Mutating a minibinder against a Leuconostoc intramembrane metalloprotease

The target was a CPBP family intramembrane metalloprotease from Leuconostoc.

Target sequence, possibly a single domain: MNWVLPAIFGQTEDIGLNQQIIENMFHQGGIVSLLFKFDMVITAPIIEEIFYRGILFEEAKSLGKVVQFVWPTLVFAAIHSPSTPNQWTVYLTGGVLLMVIRLITKKLQYTVMFHMGHNLMSVMGL

Starting binder: KSNAEIALEALQEKKEYYEDAKEEVEDSDDEDDKEEAALRFFLKIMKLLADFSDDVKDEIEESL

Backbone model:
Amino acid sequence: MNWVLPAIFGQTEDIGLNQQIIENMFHQGGIVSLLFKFDMVITAPIIEEIFYRGILFEEAKSLGKVVQFVWPTLVFAAIHSPSTPNQWTVYLTGGVLLMVIRLITKKLQYTVMFHMGHNLMSVMGL
Amino acid sequence: KSNAEIALEALQEKKEYYEDAKEEVEDSDDEDDKEEAALRFFLKIMKLLADFSDDVKDEIEESL
Repeated sequence: MNWVLPAIFGQTEDIGLNQQIIENMFHQGGIVSLLFKFDMVITAPIIEEIFYRGILFEEAKSLGKVVQFVWPTLVFAAIHSPSTPNQWTVYLTGGVLLMVIRLITKKLQYTVMFHMGHNLMSVMGL
Repeated sequence: KSNAEIALEALQEKKEYYEDAKEEVEDSDDEDDKEEAALRFFLKIMKLLADFSDDVKDEIEESL
């Protein structure tokens, strides 16, 4: 049984054209490929977690705990432009998992670490 | 600049870079332009990350 967590945050295997584009970028090498991978694994998770699990989470606190959970999770999924119910499920599940980690640990760094680890596995093909 | 403004600016820069990069992969093979855009994006993101408040940076660093 393969890792369930990578499937939650990654694109589905059903999109063959997107997979071909990703493989071409990885095959390309050079500084563009390196910076692309660095952003996916390091900088994007940091920025996204600061915004969604830090800033939006705290700003929604006055609106109640349900809104505090749902709003950042919904926006996180929507910004990834899901086009199919399966893609919506993948991004919503990932957003829920990250929000649960935020609520349990009460620390942003753990959501950042989990997000970075997931994207590292995705980049490595795990 | 507030942490919210910094995060929004970084998200906007990332969105613009990825849209431009997708377009260049589909339409252009000019490697020098792609390298320059990637380096400009990287440097801008690093500067924005450095601009976050010490409280945010300390929270990120505590896990390490």

Nothing was measured in a lab: every structure and every effect below is a computer prediction.

Round 1. Four binder mutations, L to F at position 8, K to N at 14, K to I at 22 and M to Q at 46, were together predicted to be beneficial. Binder K14 had formed a salt bridge with target E48, whereas N14 hydrogen-bonded to target D39. Binder I22 gained a hydrophobic contact with target M25 and F36, Q46 settled against target F38, and F8 only grazed target F51, as leucine had. The pose also shifted, so no single mutation could take the credit. This design became the reference.

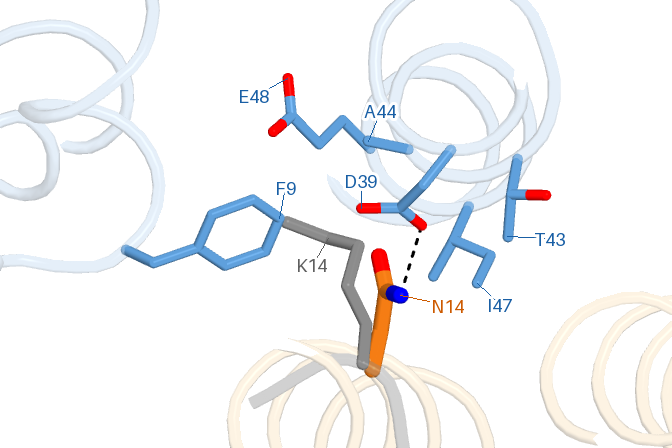
K to N at position 14 near target D39 and E48, with the old side chain gray, the new one orange and target residues blue. Throughout, dashed lines are the polar contacts of just the one model drawn; some don't hold up in repeat predictions, and the text doesn't count them.

Round 2. Y to V at position 18 was predicted to be deleterious. The tyrosine had rested on target F36, while valine touched target F9 instead, and binder A38 also lost contact with F36. Weaker packing around that aromatic ring may have been the cost in this reference, which was kept.

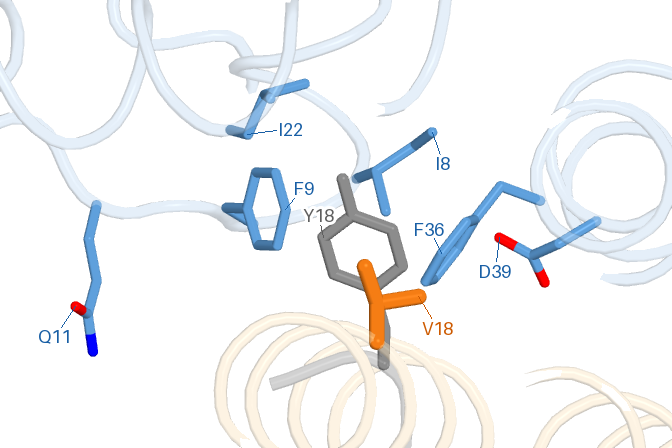
Y to V at position 18, with target F9, F36 and D39.

Round 3. With I to W at position 22, the design was expected to be a much weaker binder and was set aside. Isoleucine had fitted against target M25 and F36, but the variant could not be placed reliably on the target. The indole ring was probably too bulky for that spot.

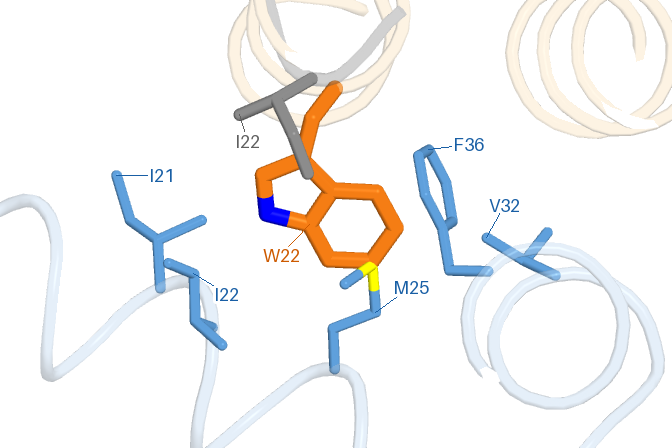
I to W at position 22, laid onto the reference pose near target M25 and F36.

Round 4. F to E at position 42, in the second helix, was predicted to be strongly deleterious. The phenylalanine had covered target L35 and F38, and no dependable binding mode emerged without it. A carboxylate would be costly to bury against these nonpolar side chains. The reference stood.

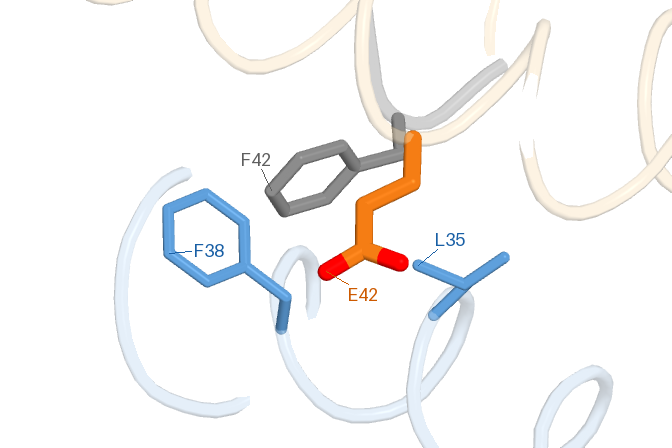
F to E at position 42, laid onto the reference pose beside target L35 and F38.

Round 5. Combining L to T at position 11, I to F at 22 and S to N at 63 gave a design expected to bind far more weakly. Binder L11 had lain against target I47, E48 and F51, I22 against target M25 and F36, and S63 against target L108. The new arrangement was uncertain. Lost hydrophobic surface at 11 or crowding at 22 could have been responsible, and none of the three was kept.

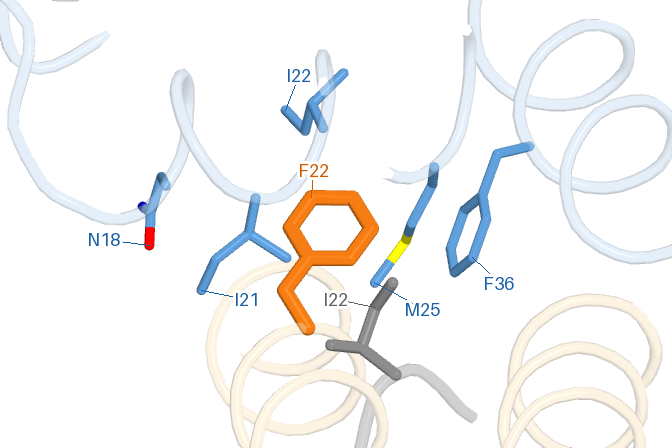
I to F at position 22, with target I21, I22, M25 and F36.

Round 6. E to R at position 35 was predicted to be highly deleterious and was dropped. The glutamate had touched target I31 and V32, while the arginine variant had no trustworthy placement. Both target residues are uncharged, so these contacts did not explain why reversing the charge mattered so much.

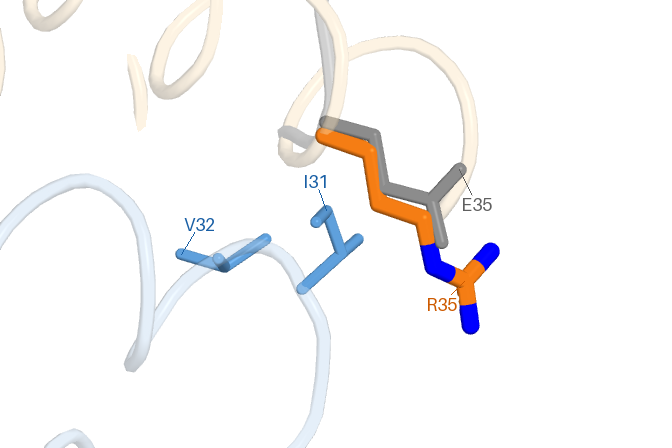
E to R at position 35, laid onto the reference pose near target I31 and V32.

Round 7. For I to L at position 45, the prediction was a weaker binder. Leucine kept the isoleucine's contacts with target F38 and D39 and added target T43, so lost contact was not the explanation. Its different branching may have suited the site less well. Isoleucine stayed in the reference.

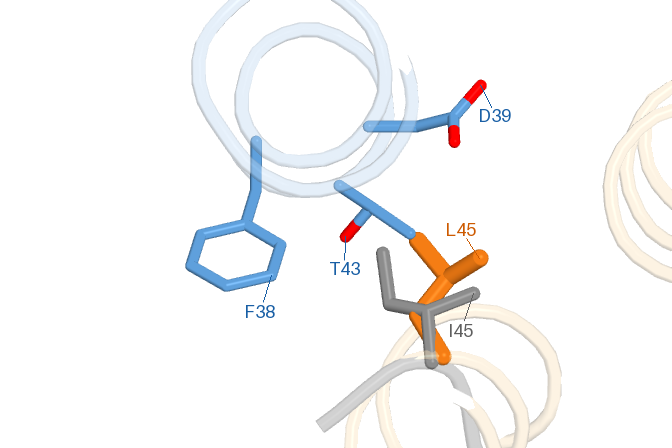
I to L at position 45, with target F38, D39 and T43.

Round 8. E to M at position 26, L to D at 49 and I to Y at 60 were jointly predicted to be very deleterious. Binder E26 had touched target I21, L49 had sat among target F38, T43 and I46, and I60 had met target I50. The variant's position on the target was unresolved. A charge in the largely nonpolar site of L49 was a plausible cause, though it was not tested alone. The set was discarded.

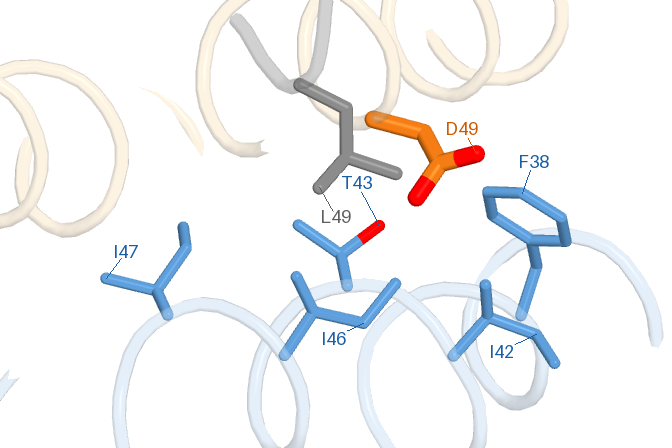
L to D at position 49, laid onto the reference pose near target F38, T43 and I46.

Round 9. Changing F to W at position 52 was expected to give a much weaker binder. The phenylalanine had leaned on target I47 and I50, whereas the tryptophan variant could not be docked with confidence. Both residues are aromatic, which suggested a limit on size or shape. The reference was unchanged.

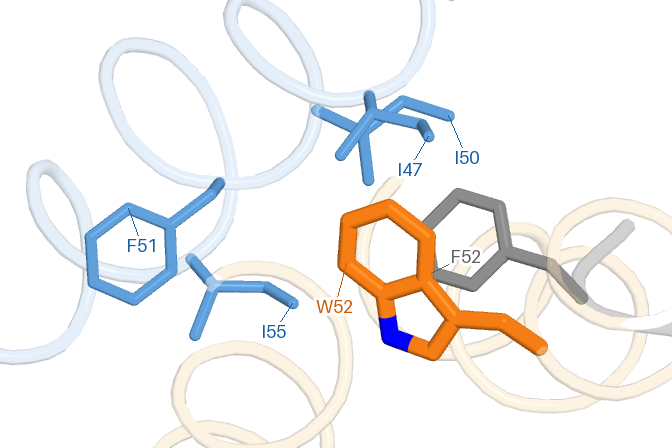
F to W at position 52, with target I47, I50, F51 and I55.

Round 10. L to Q at position 64, the binder's last residue, was predicted to be strongly deleterious. Leucine had packed against target L108 and Q109, but glutamine made no lasting contact. The terminal leucine appeared to act as a hydrophobic anchor, and it was retained.

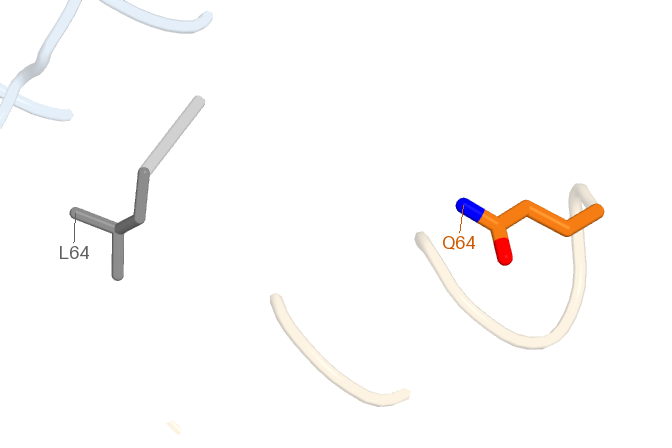
L to Q at position 64, with the old binder laid onto the new pose and no target residue close enough to draw.

Round 11. A design with A to L at position 7, I to F at 22 and V to Y at 56 was expected to be a far weaker binder. Binder A7 had faced target F51, I22 had met target M25 and F36, and V56 had brushed target I50. No reliable complex emerged. All three mutations added bulk, and the result echoed rounds 3 and 5, which also put a ring at 22, but the blame could not be divided. None was carried forward.

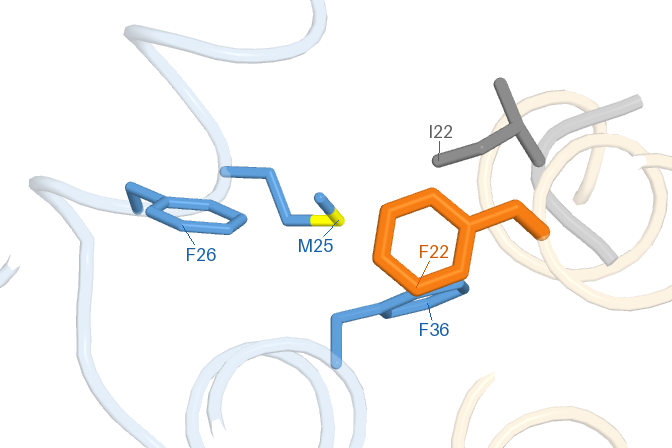
I to F at position 22, laid onto the reference pose near target M25, F26 and F36.

Round 12. S to Q at position 63 was predicted to be beneficial. Serine had touched target L108 and formed a backbone-to-backbone hydrogen bond with it. Glutamine kept that bond, packed against target G54 and added a hydrogen bond to target R102. Its longer polar side chain apparently reached partners that serine could not. This became the reference.

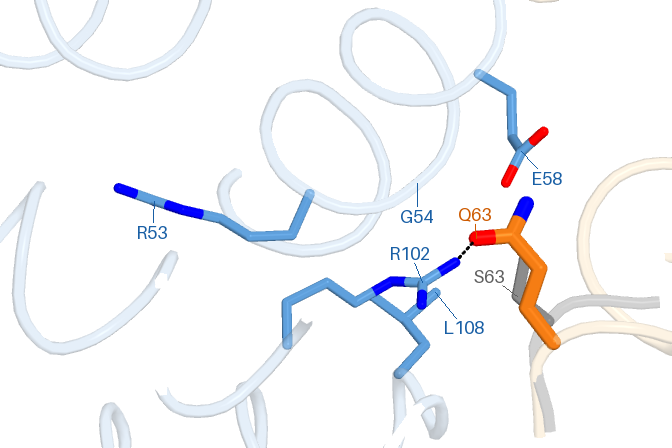
S to Q at position 63, with target G54, R102 and L108.

Round 13. A large deleterious effect was predicted for F to H at position 42. The phenylalanine's packing on target L35 and F38 gave way to an uncertain pose. Together with round 4, this suggested that the site needed hydrophobicity, which a smaller, polar ring did not supply. Phenylalanine was kept.

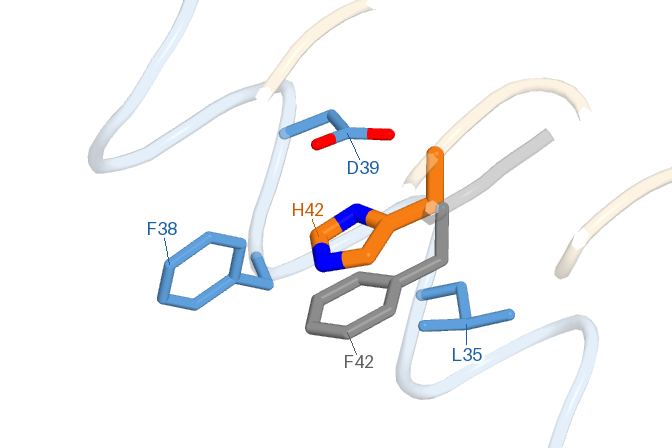
F to H at position 42, with target L35, F38 and D39.

Round 14. A to V at position 7, L to M at 11, E to M at 19 and E to D at 59 together produced an expected much weaker binder. Binder A7 and L11 had shared target F51, E19 had skimmed target Q11, and E59 had rested on target I55. The variant had no convincing placement. Disturbed packing around target F51 was one possibility, since rounds 5 and 11 also altered it, but each involved other mutations. The reference remained.

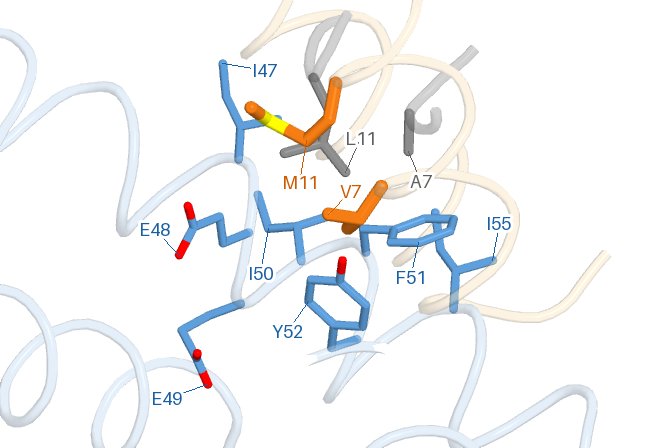
L to M at position 11 and A to V at 7, laid onto the reference pose near target I47, E48 and F51.

Round 15. Y to M at position 17, E to K at 19 and I to T at 45 were predicted to be beneficial as a group. Position 17 stayed clear of the target. Binder K19 packed on target L17, where glutamate had only skimmed target Q11. Binder T45 lost the isoleucine's contact with target F38 and only grazed target D39 and T43. Elsewhere, binder F8, L11 and N14 gained target I79, Y52 and I47, respectively, while binder A10 and L48 left I47. A smaller residue at 45 may have let the first helix reseat, though no mutation was isolated. All three entered the reference.

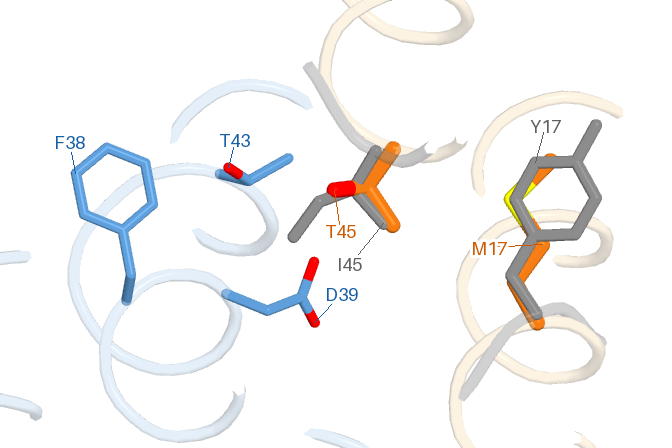
I to T at position 45 and Y to M at 17, with target F38, D39 and T43.

Round 16. The combination of N to H at position 14, Y to I at 18, Q to M at 46 and F to L at 52 was predicted to be neutral. Histidine kept the hydrogen bond to target D39 and added packing on target A44. Binder I18 traded target F36 and D39 for F9, and M46 replaced a hydrogen bond to target T43 with packing on T43 and F38. Leucine at 52 preserved contact with target I47 and I50. Gains and losses may have canceled, and the reference was kept.

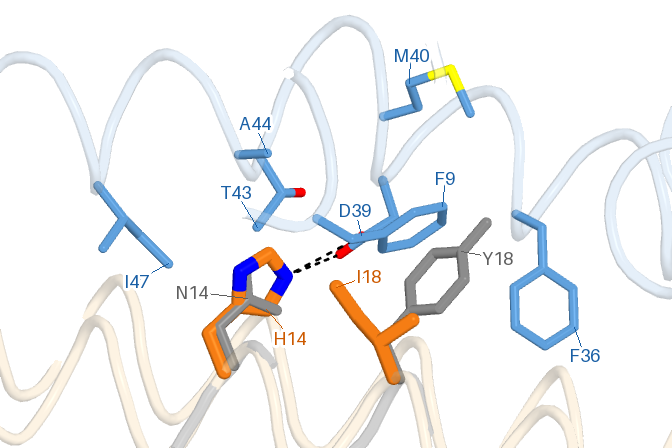
N to H at position 14 and Y to I at 18, with target F9, F36, D39 and A44.

Round 17. Little change in binding was expected from E to S at position 9, F to L at 52 and E to K at 62. Positions 9 and 62 made no stable target contact before or after, and leucine again covered target I47 and I50. Binder K15 gained a salt bridge with target D14, while binder L64 lost target L108 and binder E59 neared the like charge of target E58. Position 52 thus seemed not to require a ring. The mutations were not adopted.

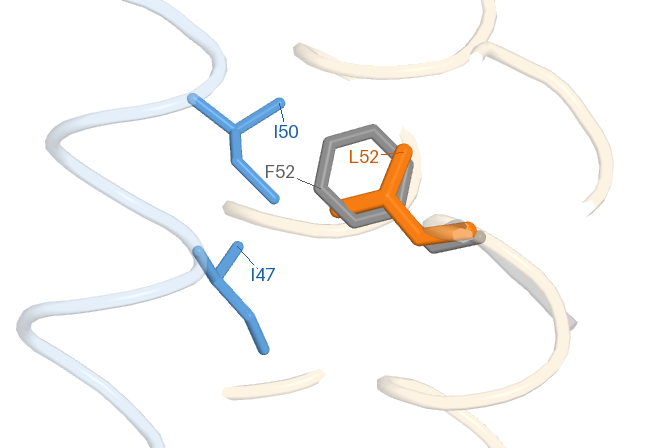
F to L at position 52, with target I47 and I50.

Round 18. Y to V at position 18, now made on the round 15 reference, was predicted to be neutral. The tyrosine had packed on target F36 and D39, which valine only brushed, and binder V25 gained target M25. Unlike in round 2, no neighboring contacts were lost, so the cost of this mutation apparently depended on the rest of the interface. The reference kept its tyrosine.

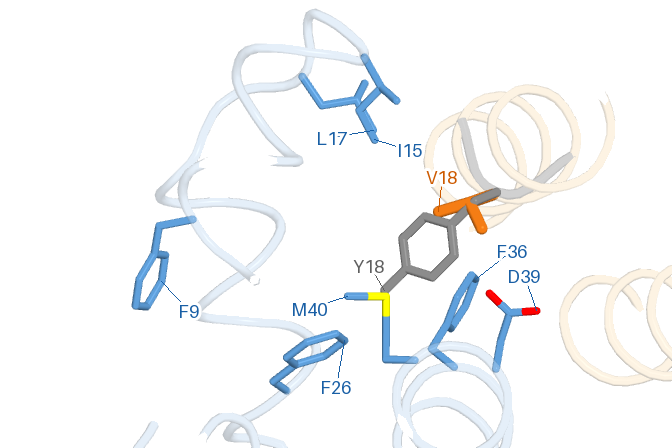
Y to V at position 18, with target F9, F36 and D39.

The best design was that of round 15, carrying the mutations of rounds 1, 12 and 15. It had a confidently modelled interface and was expected to be a much stronger binder than the start.

Final binder: KSNAEIAFEALQENKEMYKDAIEEVEDSDDEDDKEEAALRFFLKTQKLLADFSDDVKDEIEEQL

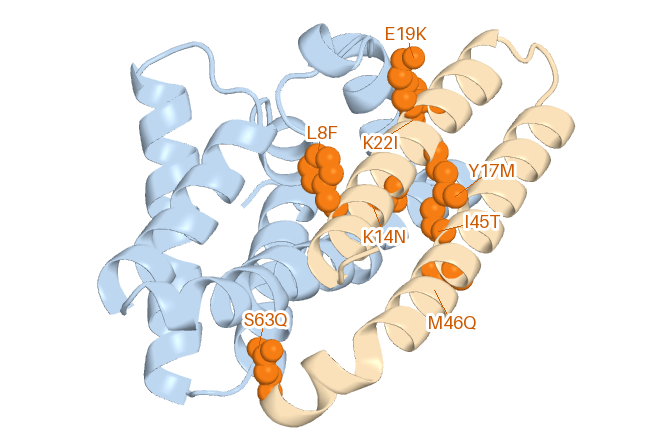
The final complex, with the target pale blue, the binder pale orange and side chains differing from the start as orange spheres.

For this target, the predictions favored two helices presenting well-fitted hydrophobic side chains. The clearest preferences were binder F42 on target L35 and F38, I22 on target M25 and F36, and L64 on target L108 and Q109. Binder position 52 accepted phenylalanine or leucine against target I47 and I50. Binder A7 and L11 on target F51, and L49 on target I46, also looked worth keeping, though they were only changed in combinations.

Polar residues were favored where they had partners: glutamine at binder position 63 for target R102 and, less certainly, asparagine or histidine at 14 for target D39. Small threonine suited binder position 45 within its group, and the need for tyrosine at 18 depended on context. The predictions argued against polar or charged replacements at binder positions 42 and 64, tryptophan at 22 or 52, probably phenylalanine at 22, arginine at 35 and leucine at 45.